The starting design was an antibody Fv modelled against a DUF6869 domain-containing protein from Xanthomonadaceae, with CDR-H3 lying across a largely helical surface.

Target sequence: MEDSIDIETWANAFIELHSIEQEIDTDHPLWWAVERTFHGLRRDDAEDLWDFVLFVLGRRPNENVLSCLAAGPLEDLIAYDGKYFIDRIELLVLHDPAFKHLLGGVWQNQTPSDIWSRVEQCRGAAW

Starting design: VH: QVQLVQSGAEVKKPGSSVKVSCKASGGSVKGAIDSWVRQAPGQGLEYLGEVLFFRGVTNYNKKFKGRVTITADKSTSTAYMELSSLRSEDTAVYYCARSLRERSIHLNSIRYWGQGTMVTVSS VL: DVVMTQSPLSLPVTLGQPASISCRSSQSLLYFKRKNLLNWFQQRPGQSPRRLIYKASNRSSGVPDRFSGSGSGTDFTLKISRVEAEDVGVYYCMQNLHNPPTFGQGTKLEIK

Folding the sequences together gives this model.
């Protein structure tokens, strides 16, 4: 079961899958790494998704991986669980320029306006 | 290969509602996004909204706020688009379309299209 | 909403000759440096749309190499190097960077 795979293995698969720009099908051997990010749309799994985002970012991946990370899992955490993560986001931005940059790739989407205004105040340039 | 099969043509009166179905033959896939686009006779294409099939998360074109509802039924691999308070200008072919989510729901390129469902609104 | 403007709206072309369709966006479609979220669709008479190009220049699977896309930011072009009879139809550009996604008005390609 892919949810039993450790976060490092998951992050590495996500990085490998997105390290080149390609159109992905569900028969790709690494599709499970994208599919697992949808599990974090359940609140109970959101902490694993948060750890995953930070692990991927810490590997300093290429710009295609960063765009998929920002406008995918990170945006979902903010949109659907922002009240649980916004304090951590604000603190992390103070100490992590890479995270501040990553946050610039996040769209408001369905994020509540109170959470979104806090994201906008702490993020770097939107990209 | 994914095939999208839509319900048949409908004729509706102004003020009523229509619900169009879209069944995927490739089965349900986590991360499938089913989009809805319409085309009035002799006109161009207009996006209505979409649903992330697995979670039922939606994105709507604000032009149709309050009139469009898009849902997904995982057990039948079927998405639905319901348009309420119909007017004559809603006469169009309604297409369902599909992409696989890699990013935010609205950033994904539409890849596969259904055959279209003609909806005619007349008194 | 982002306005997508196509030119020309009607394009009569002699068989075997090149065709070029322009698409201009009211806002930049450049996403994360070099990614331009601009797509091209072909709709043959009586058929559903078919994606030809995604991310400004990438051909979809099964699309002949006589189709090419180019451009960046706000100005984009679809080219057909040698028009064939099967290319008759309406061509639409679509941006998928700004919500909601929006389409151009369409360009009707006809054989003269």
């Amino acid at each position: 079961m892919e949810d039993s795979i450790d976060i490092e293995t998951w992050a590495n698969a996500f990085i490998e899958l997105h390290s080149i720009e390609q159109e992905i099908d569900t028969d790709h051997p690494l599709w499970w790494a994208v599919e697992r990010t949808f599990h974090g749309l359940r609140r109970d799994d959101a902490e694993d998704l948060w750890d995953f985002v930070l692990f991927v970012l810490g590997r300093r991946p290429n710009e295609n991986v960063l765009s998929c990370l920002a406008a995918g899992p990170l945006e979902d955490l903010i949109a659907y669980d922002g009240k649980y993560f916004i304090d951590r986001i604000e603190l992390l931005v103070l100490h992590d320029p890479a995270f501040k940059h990553l946050l610039g790739g996040v769209w408001q989407n369905q994020t509540p306006s109170d959470i979104w205004s806090r994201v906008e105040q702490c993020r770097g340039a939107a990209w | 290969q994914v095939q999208l099969v839509q319900s048949g043509a409908e004729v509706k009166k102004p003020g009523s509602s229509v619900k169009v179905s879209c069944k995927a033959s490739g089965g349900s896939v986590k991360g499938a996004i089913d989009s809805w686009v319409r085309q009035a006779p002799g006109q161009g294409l207009e996006y209505l909204g979409e649903v992330l099939f697995f979670r039922g998360v939606t994105n709507y074109n604000k032009k149709f706020k309050g009139r469009v509802t898009i849902t997904a039924d995982k057990s039948t691999s079927t998405a639905y688009m319901e348009l309420s308070s119909l007017r004559s200008e809603d006469t169009a072919v309604y297409y369902c379309a599909r992409s696989l989510r890699e990013r935010s729901i609205h950033l994904n390129s539409i890849r596969y299209w259904g055959q279209g469902t003609m909806v005619t609104v007349s008194s | 909403d982002v306005v997508m403007t196509q030119s020309p709206l009607s394009l009569p072309v002699t068989l075997g000759q090149p065709a070029s369709i322009s698409c201009r966006s009211s806002q930049s479609l450049l996403y994360f440096k070099r990614k331009n979220l601009l797509n091209w669709f072909q709709q043959r008479p009586g058929q559903s749309p078919r994606r030809l190009i995604y991310k400004a220049s990438n051909r979809s699977s099964g699309v002949p190499d006589r189709f090419s896309g180019s451009g960046s930011g706000t100005d984009f072009t679809l080219k057909i190097s040698r028009v064939e009879a099967e290319d008759v139809g309406v061509y639409y550009c679509m941006q998928n960077l700004h919500n909601p996604p929006t389409f151009g008005q369409g360009t009707k390609l006809e054989i003269k």

Numbering runs sequentially along each chain. CDR-H3 reached from the target's E23–T26 loop to D76 and W107. CDR-H1 and CDR-H2 met target E35, H39, L41 and Y80, while the light chain covered target E21, E23, the E63–S67 stretch, W107 and W127. All structures and outcomes here were computed, and none was tested experimentally.

The first step made light-chain L97W, replacing a leucine that rested on target W107. After this mutation, predicted affinity was lower, and the starting design stayed. The variant could not be placed reliably, though an indole may simply have been too bulky here.

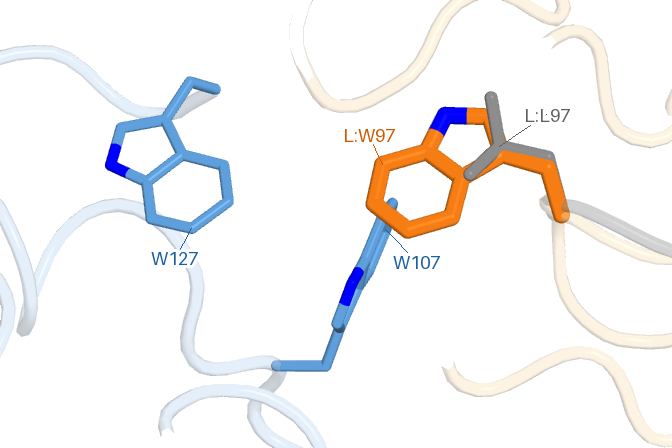
Light-chain L97W overlaid on the earlier pose near target W107 and W127, with the old side chain gray, the new one orange and the target blue. The close-ups each come from a single predicted structure, whose polar contacts are dashed; the description keeps to bonds found in a majority of the models.

Step two combined heavy-chain R55F, L100N and I105F. The arginine had touched target L41 and hydrogen-bonded to its backbone, the leucine had lain against target D25 and T26, and the isoleucine had grazed target N109. With these mutations, predicted affinity rose, and all three were kept. Heavy-chain F55 settled against target F38 and L41, whereas N100 made only glancing contacts and F105 none that lasted. Aromatic packing on that hydrophobic patch was the likeliest explanation, though it was not isolated.

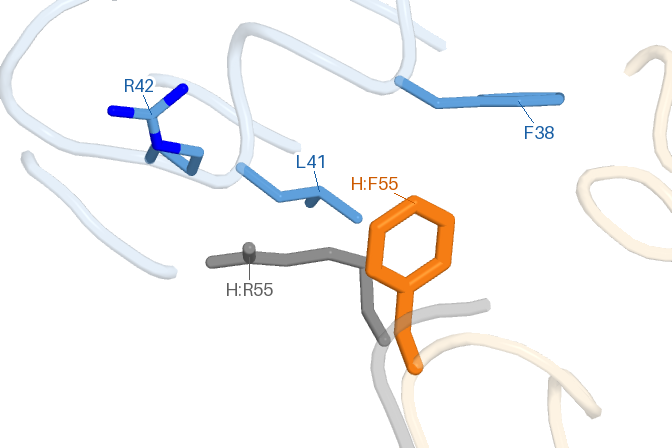
Heavy-chain R55F beside target F38, L41 and R42.

Step three made heavy-chain F55R, R101H and H106I. The phenylalanine had covered target F38 and L41, the arginine had lain on target F38 and formed a salt bridge with D76, and the histidine had touched target W107. The mutations severely compromised predicted affinity and were dropped. No dependable pose emerged, but histidine, short and mostly neutral, would be unlikely to preserve the salt bridge.

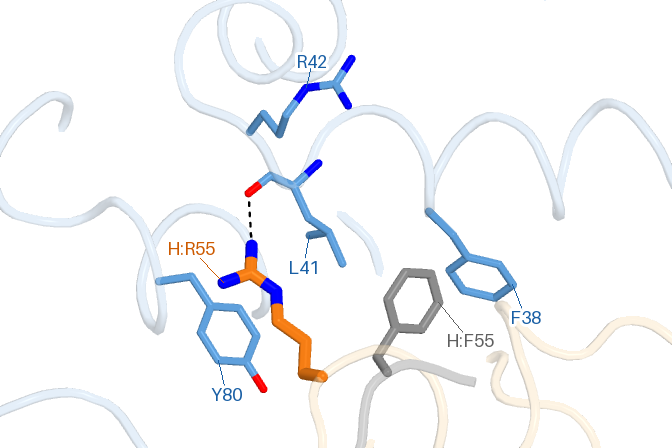
Heavy-chain F55R beside target F38, L41, R42 and Y80.

Step four paired heavy-chain R101E, at the contact with target F38 and D76, with light-chain Y54I, at a framework tyrosine touching target E23. With both acquired, the complex was expected to be far less stable, and neither was kept. The geometry was uncertain, although a glutamate facing target D76 would plausibly turn attraction into repulsion.

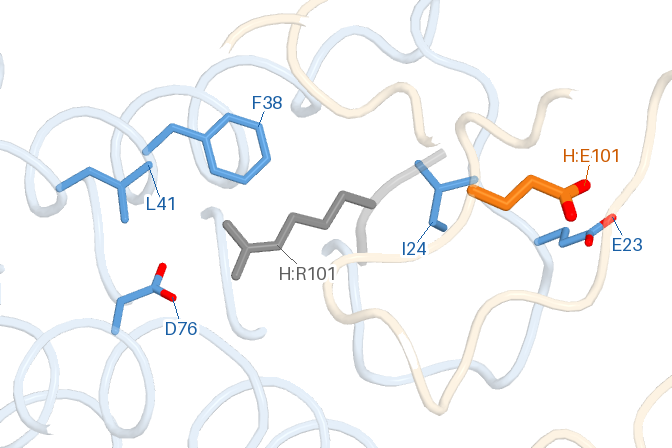
Heavy-chain R101E overlaid on the earlier pose near target F38, L41 and D76.

Step five brought heavy-chain N100L and R103M. The asparagine had skimmed target I24, T26 and W31, while the arginine had hydrogen-bonded to target N64 and S67 and touched C68. The predicted direction of binding was upward, making this the best design so far. The restored leucine lay against target D25, T26 and W31, and the methionine against target C68 and A71. Nonpolar packing at either site may have outweighed the lost hydrogen bonds.

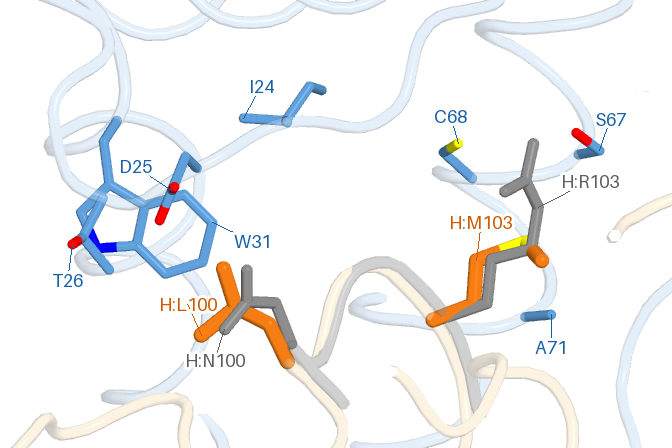
Heavy-chain R103M and N100L with target D25, T26, W31, C68 and A71.

Step six tried heavy-chain R101T alone, replacing the partner of target F38 and D76. What happened to predicted binding was that it went down sharply, so the arginine stayed. Threonine only brushed target W31, apparently lacking both the reach and the charge for this site.

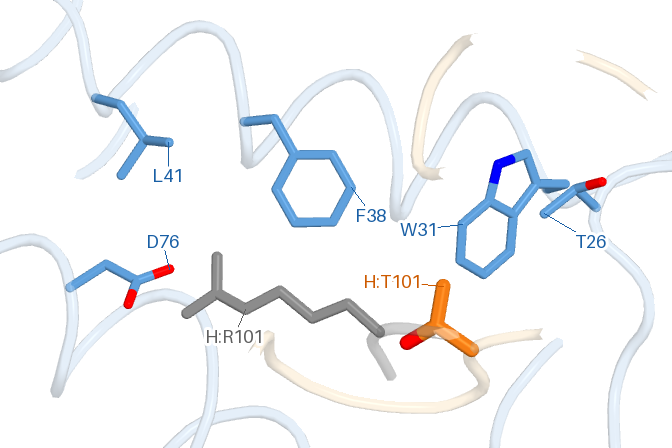
Heavy-chain R101T near target W31, F38 and D76.

Step seven joined heavy-chain L100D, where leucine had met target D25, T26 and W31, to heavy-chain R101V, opposite target F38 and D76. After these mutations, predicted affinity was far lower, and both were discarded. With no trustworthy pose, the cause could only be inferred: valine could not form a salt bridge, and aspartate may have repelled target D25.

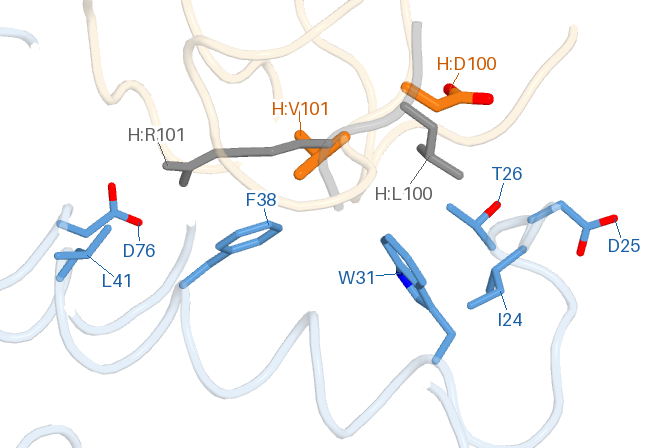
Heavy-chain R101V and L100D with target D25, T26, W31, F38 and D76.

Step eight made heavy-chain M103F and S104F with light-chain Y31I. The methionine had touched target C68 and A71, and the serine had hydrogen-bonded to target A71 and E75. The tyrosine had lain among target S67, A71, G105 and W127, bonding to the G105 backbone. With these mutations, predicted affinity fell steeply, and none was retained. Heavy-chain F103 kept the same neighbours, F104 spread over target E75, Y80, N109 and Q110, and light-chain I31 met only target W107. The new packing probably could not repay the hydrogen bonds lost with the two hydroxyls.

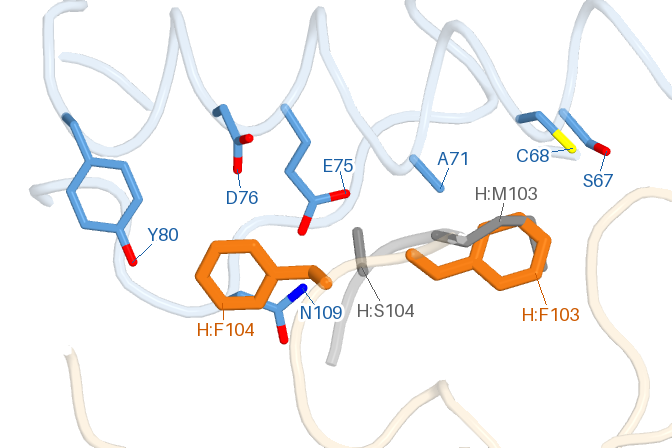
Heavy-chain S104F and M103F with target C68, A71, E75, Y80 and N109.

Step nine changed only that serine, through heavy-chain S104G, at the contact with target A71 and E75. The mutation compromised predicted affinity and was set aside. Glycine kept the backbone-to-backbone bond with target A71 but lost the others, suggesting that the hydroxyl itself mattered.

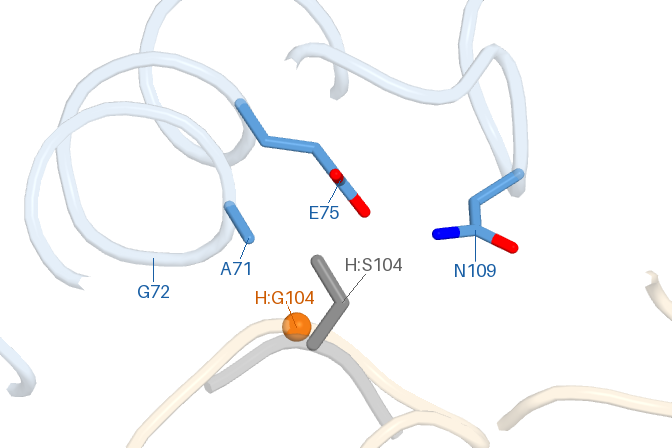
Heavy-chain S104G beside target A71, G72, E75 and N109.

Step ten made heavy-chain E102T, where glutamate had touched target I24 and hydrogen-bonded to its backbone. Once the binder acquired it, the complex was predicted to be more stable, giving a new best design so far. Threonine still leaned on target I24, without the hydrogen bond. The contacts did not explain the gain, though removing a negative charge near the target's acidic E21–D25 loop may have helped.

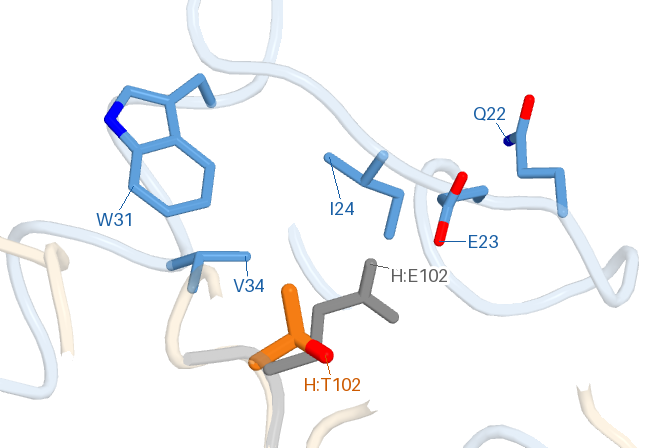
Heavy-chain E102T near target E23, I24, W31 and V34.

Step eleven tried light-chain F32S, removing a ring that lay on target E63, L66 and W127. Predicted binding showed no clear movement in either direction, and the phenylalanine stayed. Serine touched target W127 and made a backbone-to-backbone bond with it, while light-chain Y31 gained a bond to the backbone of target S67. These perhaps offset the lost packing.

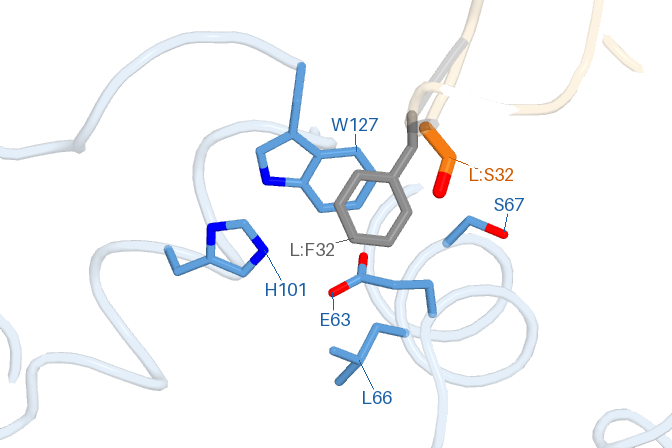
Light-chain F32S near target E63, L66, S67 and W127.

Step twelve combined heavy-chain K30V, R101S and H106M, whose original residues had met target E35, the F38 and D76 pair, and W107, respectively. What predicted binding did was drop a long way, and the set was rejected. Valine touched target E35 and F38, but serine and methionine scarcely reached the target. The missing salt bridge was the leading suspect, though the other mutations may have contributed.

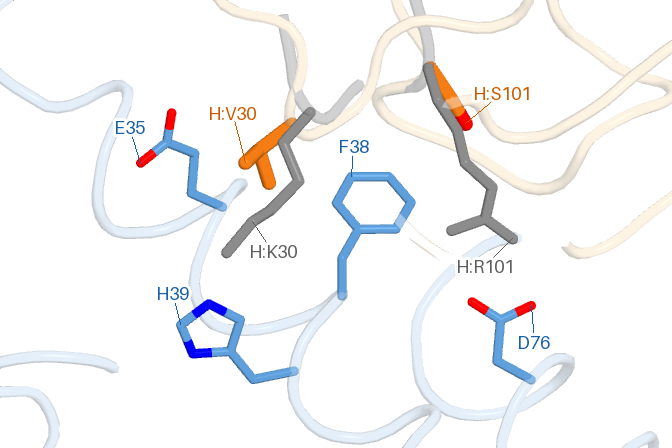
Heavy-chain K30V and R101S with target E35, F38, H39 and D76.

Step thirteen made heavy-chain M103V and S104G with light-chain Y54L. The methionine had rested on target S67 and C68, the serine had bonded to target A71, G72 and E75, and the tyrosine had touched target E23. After these mutations, predicted affinity was lower, and none was carried forward. Valine met target C68 and A71, glycine kept only its backbone bond to target A71, and leucine hardly reached target E23. Losing the serine hydroxyl, already unfavorable alone, could have been enough.

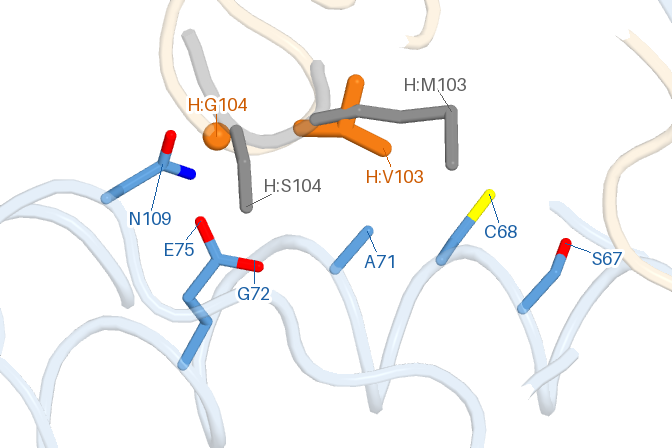
Heavy-chain S104G and M103V with target S67, C68, A71, G72 and E75.

Step fourteen paired heavy-chain F55L, on target F38 and L41, with light-chain Y54F, on target E23. With this pair, modelled affinity fell, and both were dropped. Leucine kept target L41 but traded F38 for Y80, while light-chain F54 still touched target E23. Poorer coverage of target F38 was a plausible cause, although heavy-chain F54 picked up that contact and the missing tyrosine hydroxyl could also have mattered.

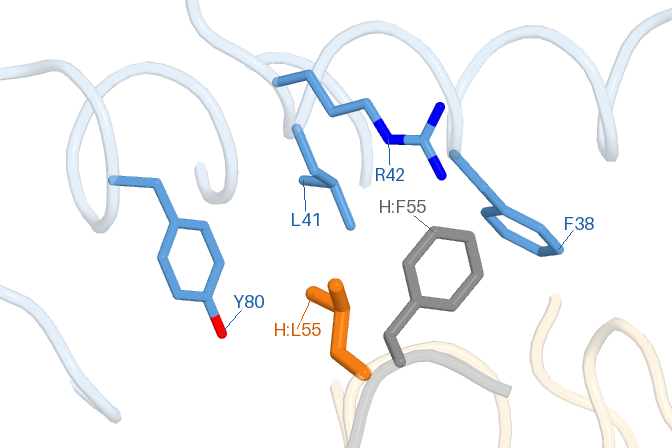
Heavy-chain F55L beside target F38, L41, R42 and Y80.

Step fifteen made heavy-chain R101S by itself, opposite target F38 and D76. The mutation greatly compromised predicted affinity and was not kept. Serine still touched target F38, which pointed to the salt bridge with D76 as the main loss.

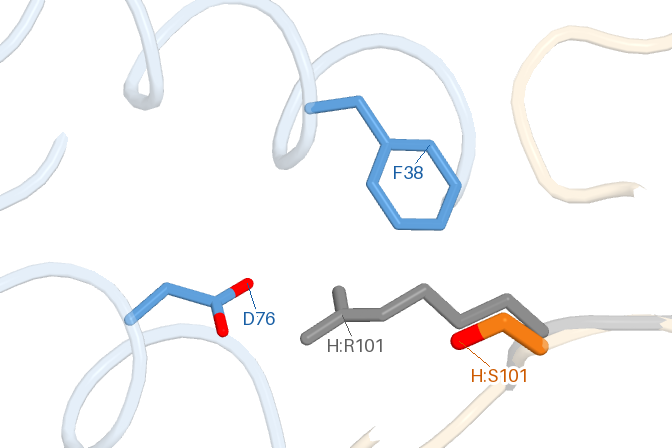
Heavy-chain R101S beside target F38 and D76.

Step sixteen combined heavy-chain R101E, at that same site, with light-chain F32W, where phenylalanine had covered target E63, L66 and W127. With both in place, the complex was expected to be much less stable, and the best design so far stood. The variant had no reliable pose. Charge reversal near target D76 probably dominated, leaving the tryptophan's effect unknown.

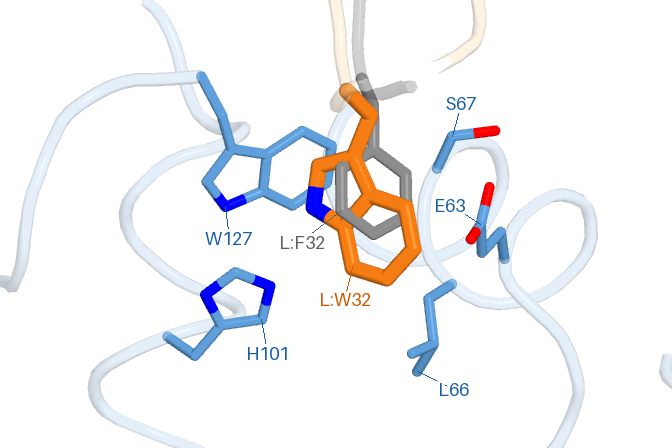
Light-chain F32W near target E63, L66, S67 and W127.

Step seventeen tried light-chain L97I, at the leucine resting on target W107. The predicted direction of binding was downward, so leucine remained. Isoleucine still touched target W107, and scattered shifts elsewhere offered no clear explanation. Since tryptophan had also fared worse here, the site may have suited leucine's particular shape.

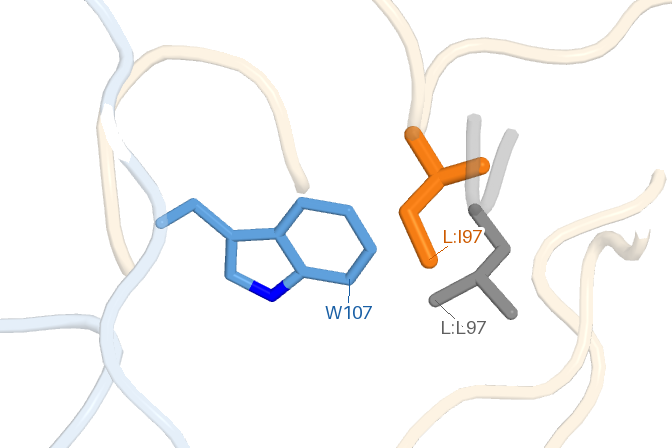
Light-chain L97I beside target W107.

The best design overall came from step ten. It carried heavy-chain R55F, E102T, R103M and I105F, with heavy-chain L100 restored and the light chain unchanged. It was predicted to bind far better than the start, with a confidently modelled interface.

Final design: VH: QVQLVQSGAEVKKPGSSVKVSCKASGGSVKGAIDSWVRQAPGQGLEYLGEVLFFFGVTNYNKKFKGRVTITADKSTSTAYMELSSLRSEDTAVYYCARSLRTMSFHLNSIRYWGQGTMVTVSS VL: DVVMTQSPLSLPVTLGQPASISCRSSQSLLYFKRKNLLNWFQQRPGQSPRRLIYKASNRSSGVPDRFSGSGSGTDFTLKISRVEAEDVGVYYCMQNLHNPPTFGQGTKLEIK

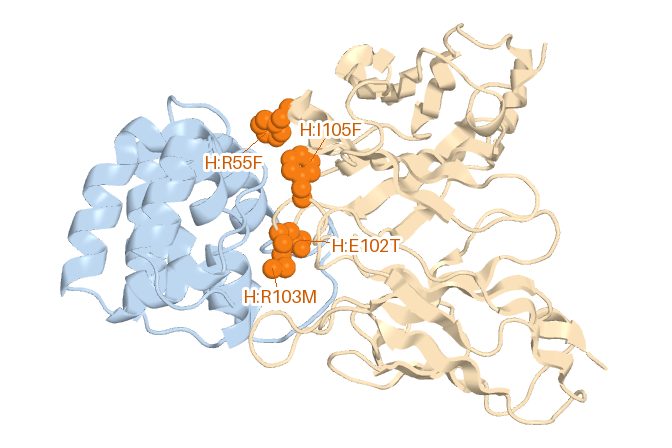
The whole final complex, with the target pale blue, the binder pale orange and the side chains that differ from the start as orange spheres.

Against this target, the predictions favored above all an arginine at heavy-chain 101, lying on target F38 and pairing with D76. Every variant that replaced it fared far worse. They also favored serine at heavy-chain 104, bonding to target E75 and the backbone around A71, threonine over glutamate at heavy-chain 102, and leucine at light-chain 97 against target W107.

Support for heavy-chain F55 on target F38 and L41, nonpolar heavy-chain L100 and M103, and light-chain Y31 and Y54 came only from combined mutations. Heavy-chain F105 had no evident role, and light-chain 32 tolerated serine. The predictions argued against acidic side chains at heavy-chain 100 to 102, against stripping the hydroxyl from heavy-chain 104, and against enlarging or rebranching light-chain 97.